# Mutating a minibinder against ATP synthase subunit delta

The target was ATP synthase subunit delta from Fusobacterium.

Target sequence: MANNKVGRRYAEAIYLVGESNNNLKEIYEALNLLMEMYLKDKEFKNLIDHPLIALEEKKDFLNKIYSSEKEEVKNIIFYLLEKGRVMDIREIVAEYLKIYYFKNQILDVEATFAQDITEKQKERLIKNLEKRTNKKINLKVNIEKSIIGGGILKIGDKIIDGSIKTQLKTLIKEN

Starting binder: MSENEKLTREDRLKMARLVSKYSNRLVKSTSEEEIKKIQKEFVEALNSDFPEGLKKLIKSLIAFFDEFKKDVRERRKELQ

The predicted pose of the binder on its target:
Amino acid sequence: MANNKVGRRYAEAIYLVGESNNNLKEIYEALNLLMEMYLKDKEFKNLIDHPLIALEEKKDFLNKIYSSEKEEVKNIIFYLLEKGRVMDIREIVAEYLKIYYFKNQILDVEATFAQDITEKQKERLIKNLEKRTNKKINLKVNIEKSIIGGGILKIGDKIIDGSIKTQLKTLIKEN
Amino acid sequence: MSENEKLTREDRLKMARLVSKYSNRLVKSTSEEEIKKIQKEFVEALNSDFPEGLKKLIKSLIAFFDEFKKDVRERRKELQ
């Protein structure tokens, strides 16, 4: 059952595109609108699912609805239409949100310090990060003696340089 | 861009409902007289349901419906 979920596979591909383009929110809003139209409007569902209406006509219609969106967002909607997966939109949106929440519950953090830290200091850092972010922390510690004071945190793709001492102190400050 | 050029979510849902309703009726139609009646009603509904500031949208939807009529007529001939 779960191994054959088509909606999950499409949600994974769409999520990767959203990460690459940094437009996860815009994509969600477009998918959510499609879901509302398809699930709440019988006439819209009938048009989208109609076997005798050409794909090109369905695309032209959706292009009007999504006319103010950027091309990369519209292309996701057209992709679902072309693959005949609009009927799966409820599952696609649900799985897209699951991926978003999963990725936002675990943060990969790289911490670089001028000197080695104790296990107790490491545990305190993890707990403070968990408290401030409300997420599970996967922490990797690196040592770089060239750093003067503080440290460097890399959270996901973002780097918080230890030479910006106020921000770093706030993130790793002990009780 | 002004608010008059942007489609609200409500405008998009309304567009989806109206275009879909009349497009589905067109596909079910059986005569040229019925097609003409459906198009007249569609144009009237668009003008009634969308504010004056969306005249460009209304024109584009009418143009879409005109092309869709042609496609429906052609597909009907292919099925007969």

All structures and binding effects here were computed, not measured in a lab.

## R9->Q, R12->Y, V19->I and D71->K

Honestly, this mutant looked like a big step backward in predicted binding. In the reference, the starting binder, R9 and R12 on helix 1 formed salt bridges with target E36 and E69. V19 touched target F61, and D71 on helix 3 sat near the like-charged target E57. The mutant could not be placed reliably, perhaps because neutral replacements gave up both bridges.

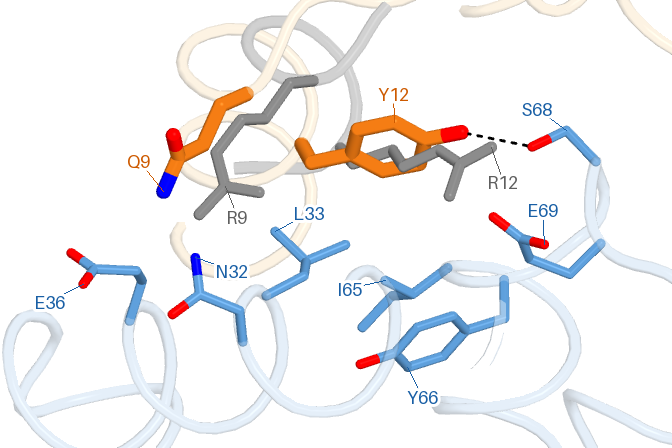
R12->Y and R9->Q near target N32, L33, E36 and E69, with old side chains gray, new ones orange and target residues blue. In every panel, a dashed line is a polar contact in that particular model; the description keeps to bonds found in a majority of the models.

## R17->H and F64->W

Once these mutations were introduced, the design became a tighter predicted binder. On helix 1, R17 had only grazed target D41, whereas histidine hydrogen-bonded to it and touched target E43. On helix 3, tryptophan kept the phenylalanine's contacts with target D60 and F61, reached target K64, and hydrogen-bonded to the target E57 backbone, something phenylalanine's ring cannot do. Either mutation may have helped, and the pair became the reference.

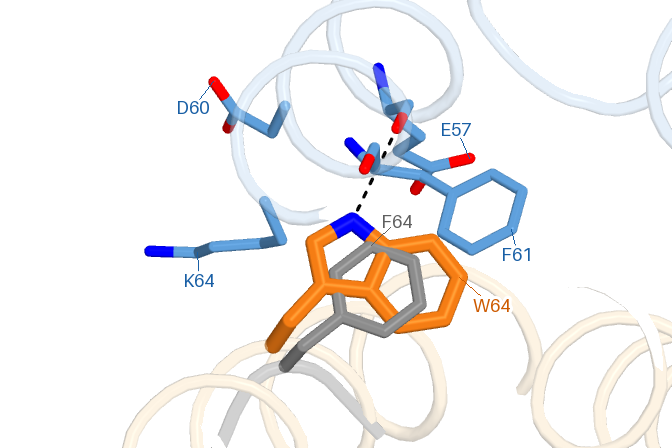
F64->W beside target E57, D60, F61 and K64.

## L7->Y, M15->N, S20->F and L61->Y

Introduced together, these mutations were a major setback for predicted binding. Loop residue L7 had skimmed the target, M15 and L61 had touched target I65 and K64 respectively, and S20 had nestled against target E43, F44 and L47. No dependable binding mode emerged. Phenylalanine may have overfilled the serine's space, though no mutation was tested alone.

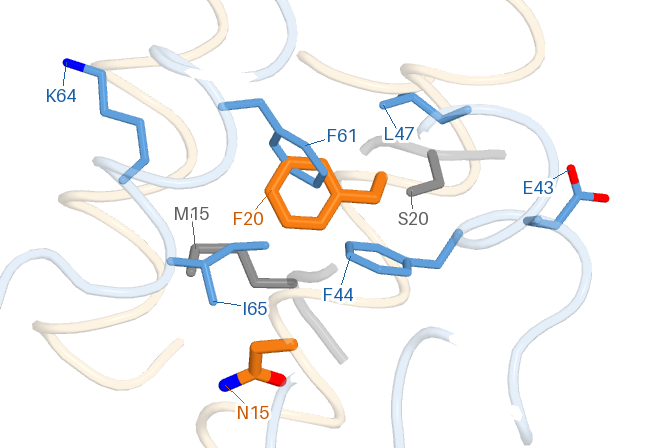
S20->F and M15->N overlaid on the earlier pose, near target F44, L47 and I65.

## R12->D, L13->W, S60->K and F68->M

This set probably impaired binding severely, and the model could not settle on a complex. Aspartate put a negative charge where R12 had paired with target E69, and lysine put a positive one where S60 had met target K64, so repulsion was plausible. The other mutations disturbed L13's contacts with target L33 and E36, and F68's with target I53 and E57.

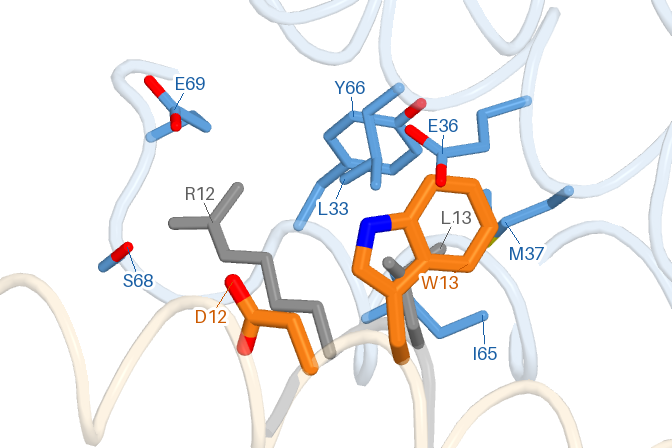
R12->D and L13->W overlaid on the earlier pose, near target L33, E36 and E69.

## A16->W and S60->E

This double mutant looked like a long step backward in the predictions. A16, on helix 1, had rested against target M37 and F44. Tryptophan also reached target F61, L62, I65 and Y66, but binder R9 lost its hydrogen bond to target N32. Glutamate at position 60 stayed against target K64 without forming a salt bridge. Despite its added contacts, the large ring may have wedged the helix out of place.

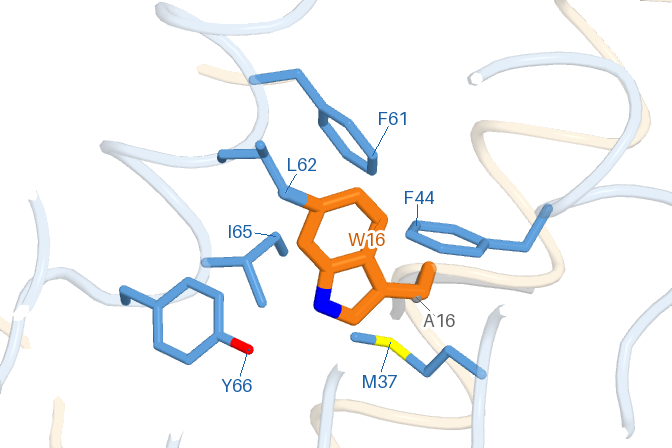
A16->W among target M37, F44, F61, L62, I65 and Y66.

## E5->V and N24->Q

With these mutations in, the design became a weaker predicted binder. Loop residue E5 had brushed target S68, while valine made no lasting contact. On helix 1, the longer glutamine kept N24's hydrogen bonds to target E43 and added one to target N46. Elsewhere, binder R12 gained a hydrogen bond to the target I65 backbone, and binder V27 lost target I53. These mixed changes did not explain the decline.

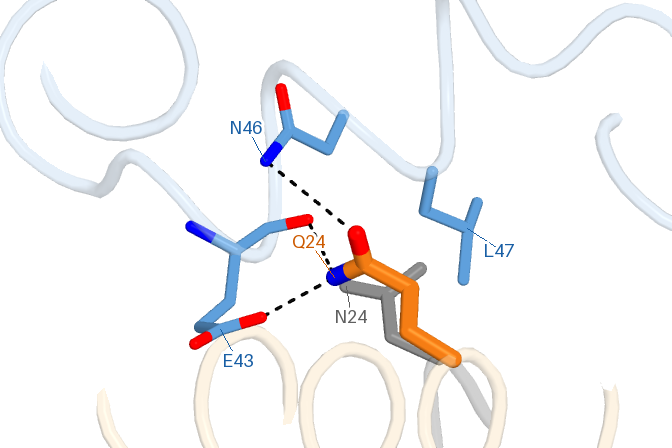
N24->Q beside target E43, N46 and L47.

## R12->W, K21->E, N24->Q and R75->Q

In this binder, the combination was a large setback for predicted binding, leaving its placement uncertain. It removed R12's salt bridge to target E69 and R75's to target E57. It also put an acid where K21 had touched target E43, beside the altered N24. Poorer charge matching with this acidic surface was a possible cause.

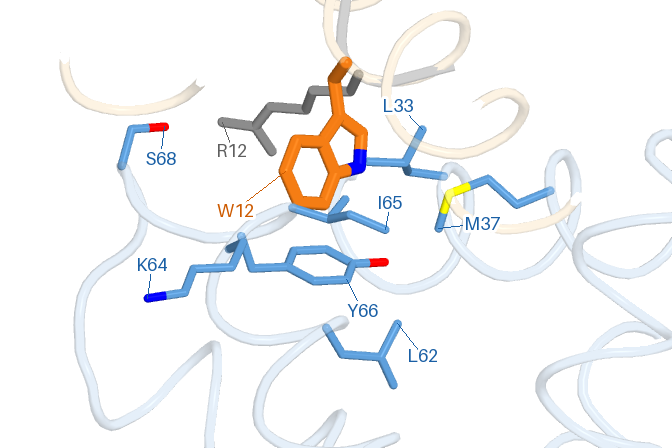
R12->W overlaid on the earlier pose, near target L33, I65 and Y66.

## S20->Y and L57->D

These mutations probably did serious harm to binding, and no trustworthy pose was found. On helix 3, L57 had only just reached target K64, though an aspartate could have unsettled the binder's own fold. Tyrosine, like phenylalanine earlier, may have been too bulky for S20's spot against target F44 and L47.

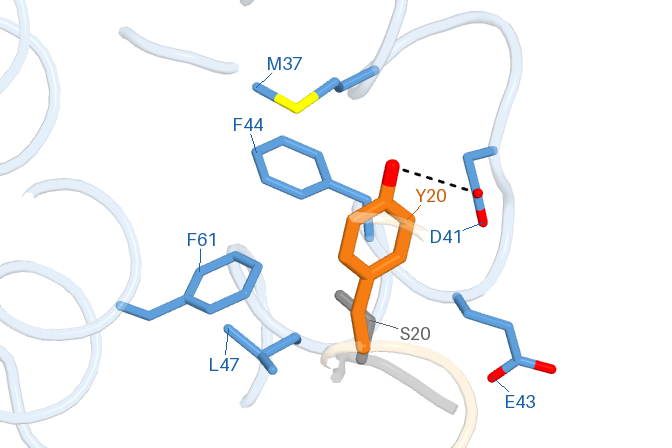
S20->Y near target M37, E43, F44 and L47.

## L7->A, R9->N, V27->N and R75->M

Honestly, this mutant looked like a steep drop in predicted binding, with no clear docking arrangement. L7 had been peripheral, but R9 had bridged to target E36, V27 had leaned on target H50 and I53, and R75 had bonded to target E57 and the target L52 backbone. Methionine cannot supply those polar bonds, and weakening both ends of the interface may have been too much.

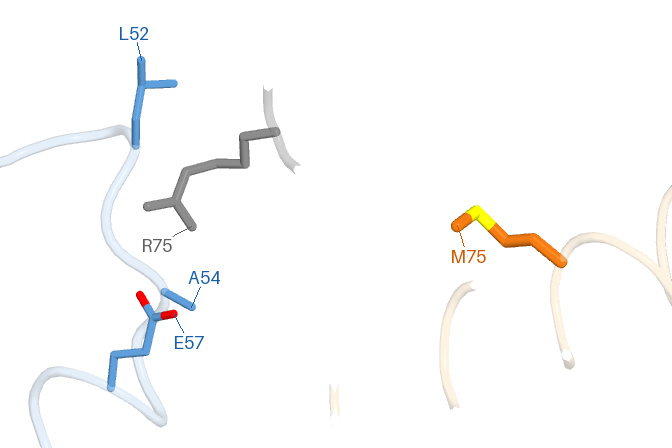
R75->M overlaid on the earlier pose, near target L52, A54 and E57.

## V19->T and L61->G

Once this pair was introduced, the binder was predicted to bind more weakly. Threonine kept V19's contact with target F61, but placed a hydroxyl by a nonpolar ring. Glycine gave up L61's contact with target K64, and binder W64 lost its hydrogen bond to the target E57 backbone. Glycine also tends to loosen helices, which may have contributed.

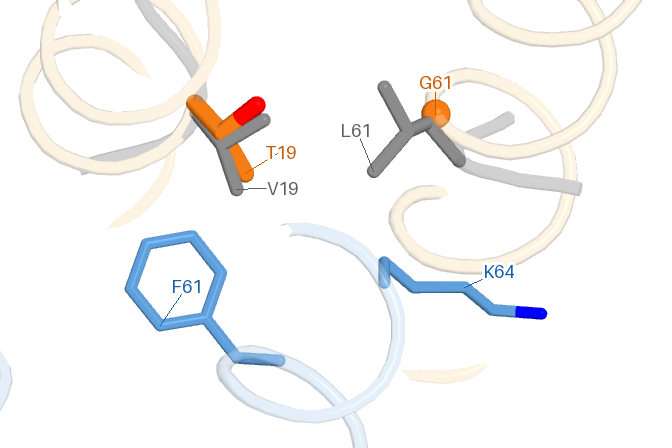
V19->T and L61->G beside target F61 and K64.

## S23->P and F68->S

Introduced into the reference, these mutations were a setback for predicted binding. Proline touched target L47 and F61, where S23 had only skirted the former. Serine lost F68's hold on target I53 and scarcely reached target E57. Other contacts shuffled, with binder K21 and L61 losing theirs while V19 and V27 gained some. A proline straining helix 1, or the missing ring on helix 3, could have been responsible.

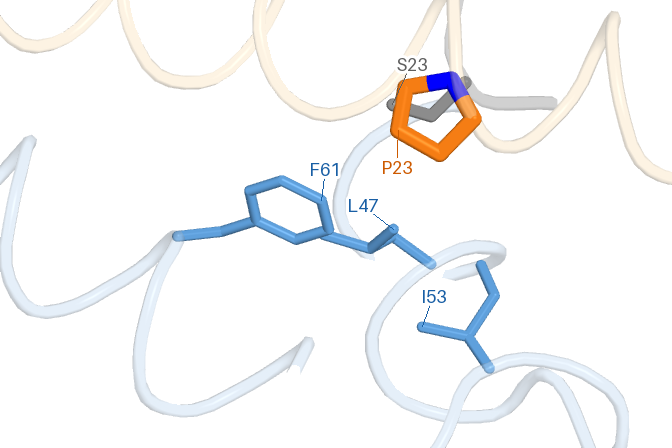
S23->P near target L47, I53 and F61.

## V27->A and S60->L

This pair probably impaired binding. On helix 1, the shorter alanine kept V27's contact with target H50 but no longer reached target I53. Leucine met target K64 just as S60 had, so its extra bulk apparently bought nothing to offset that loss.

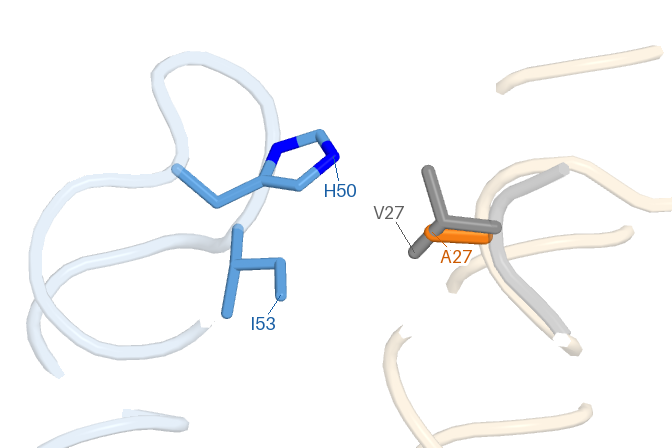
V27->A beside target H50 and I53.

## A16->I and R75->H

In the predictions, this mutant looked like a major step backward. Isoleucine added target I65 to A16's neighbors, but binder R9 again lost its hydrogen bond to target N32, as it had with tryptophan there. That repetition suggested limited room at position 16. Histidine, shorter than arginine and mostly neutral, also lost R75's bonds to target L52 and E57.

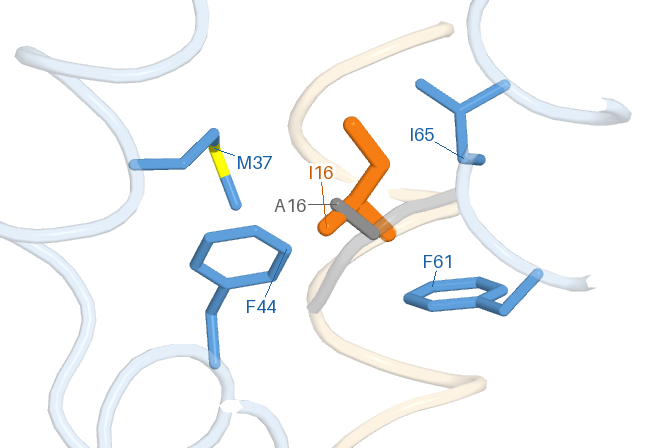
A16->I among target M37, F44, F61 and I65.

## R12->Q, N24->L, E33->A and K70->E

With these mutations, the design became a tighter predicted binder. Glutamine gave up R12's bonds to target S68 and E69, but stayed against target L33 and I65 and hydrogen-bonded to the I65 backbone. That salt bridge was therefore apparently dispensable, and its loss alone unlikely to explain the earlier declines.

Leucine traded N24's hydrogen bonds for packing against target E43, N46 and H50. Binder positions 33 and 70 had no lasting target contact before or after. The credit could not be divided, and the whole set became the reference.

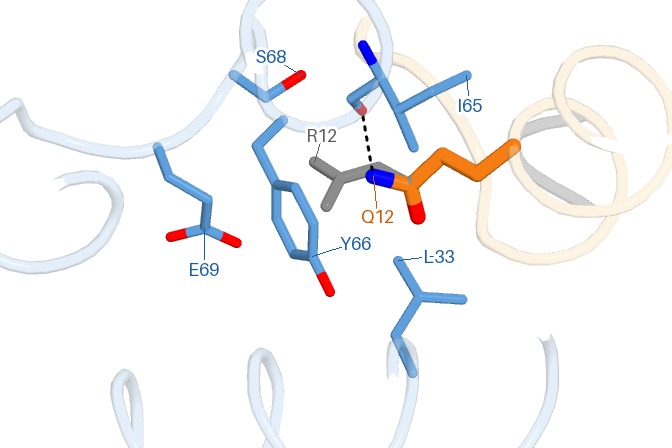
R12->Q near target L33, I65, S68 and E69.

## L61->F and D71->K

Added to the reference, these helix 3 mutations were an improvement for predicted binding. L61 had touched only target K64, whereas phenylalanine also reached the hydrophobic target F61 and I65. Lysine stayed against target E57 and removed D71's like-charge pairing, though no salt bridge appeared. Both were kept. D71->K had also been in the first design, whose poor showing may have come from its companions.

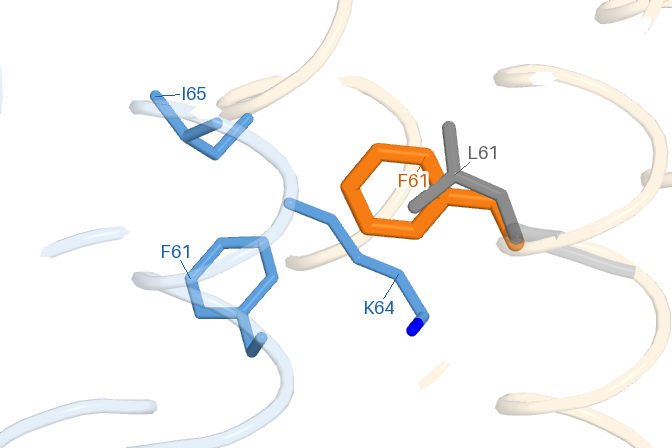
Binder L61->F beside target F61, K64 and I65.

## What this target wants from a binder

The best design carried R12->Q, R17->H, N24->L, E33->A, L61->F, F64->W, K70->E and D71->K, and was predicted to bind far better than the start.

Final binder: MSENEKLTREDQLKMAHLVSKYSLRLVKSTSEAEIKKIQKEFVEALNSDFPEGLKKLIKSFIAWFDEFKEKVRERRKELQ

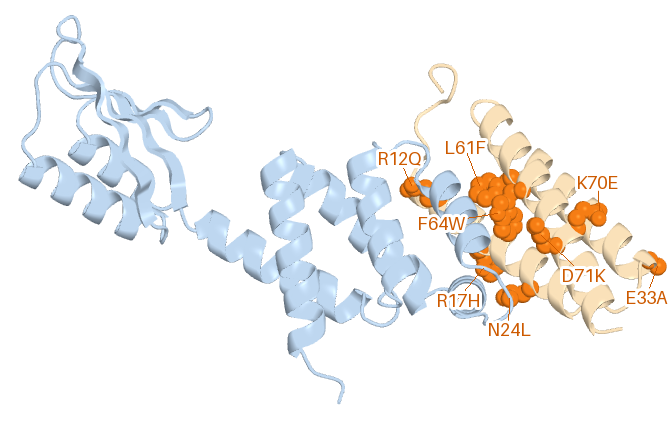
The final complex, with the target pale blue, the binder pale orange and side chains that differ from the start as orange spheres.

Helices 1 and 3 carried the modelled interface, although grouped mutations left individual preferences tentative. On helix 1, the predictions favored small residues at 16 and 20, against target M37, F44 and L47, surrounded by nonpolar L13, M15, V19 and L24. They also favored hydrogen bonding from Q12 and H17 to the target's I65 backbone and D41.

On helix 3, they favored aromatics at 61, 64 and 68, covering the target's I53, F61, K64 and I65. Positive side chains suited the acidic spots, with binder R9 at target E36, K21 at target E43, and K71 and R75 at target E57.

The predictions argued against bulk at binder positions 12, 16 and 20, replacing R9 or R75, shrinking V27 or F68, and putting glycine or proline into the contact helices.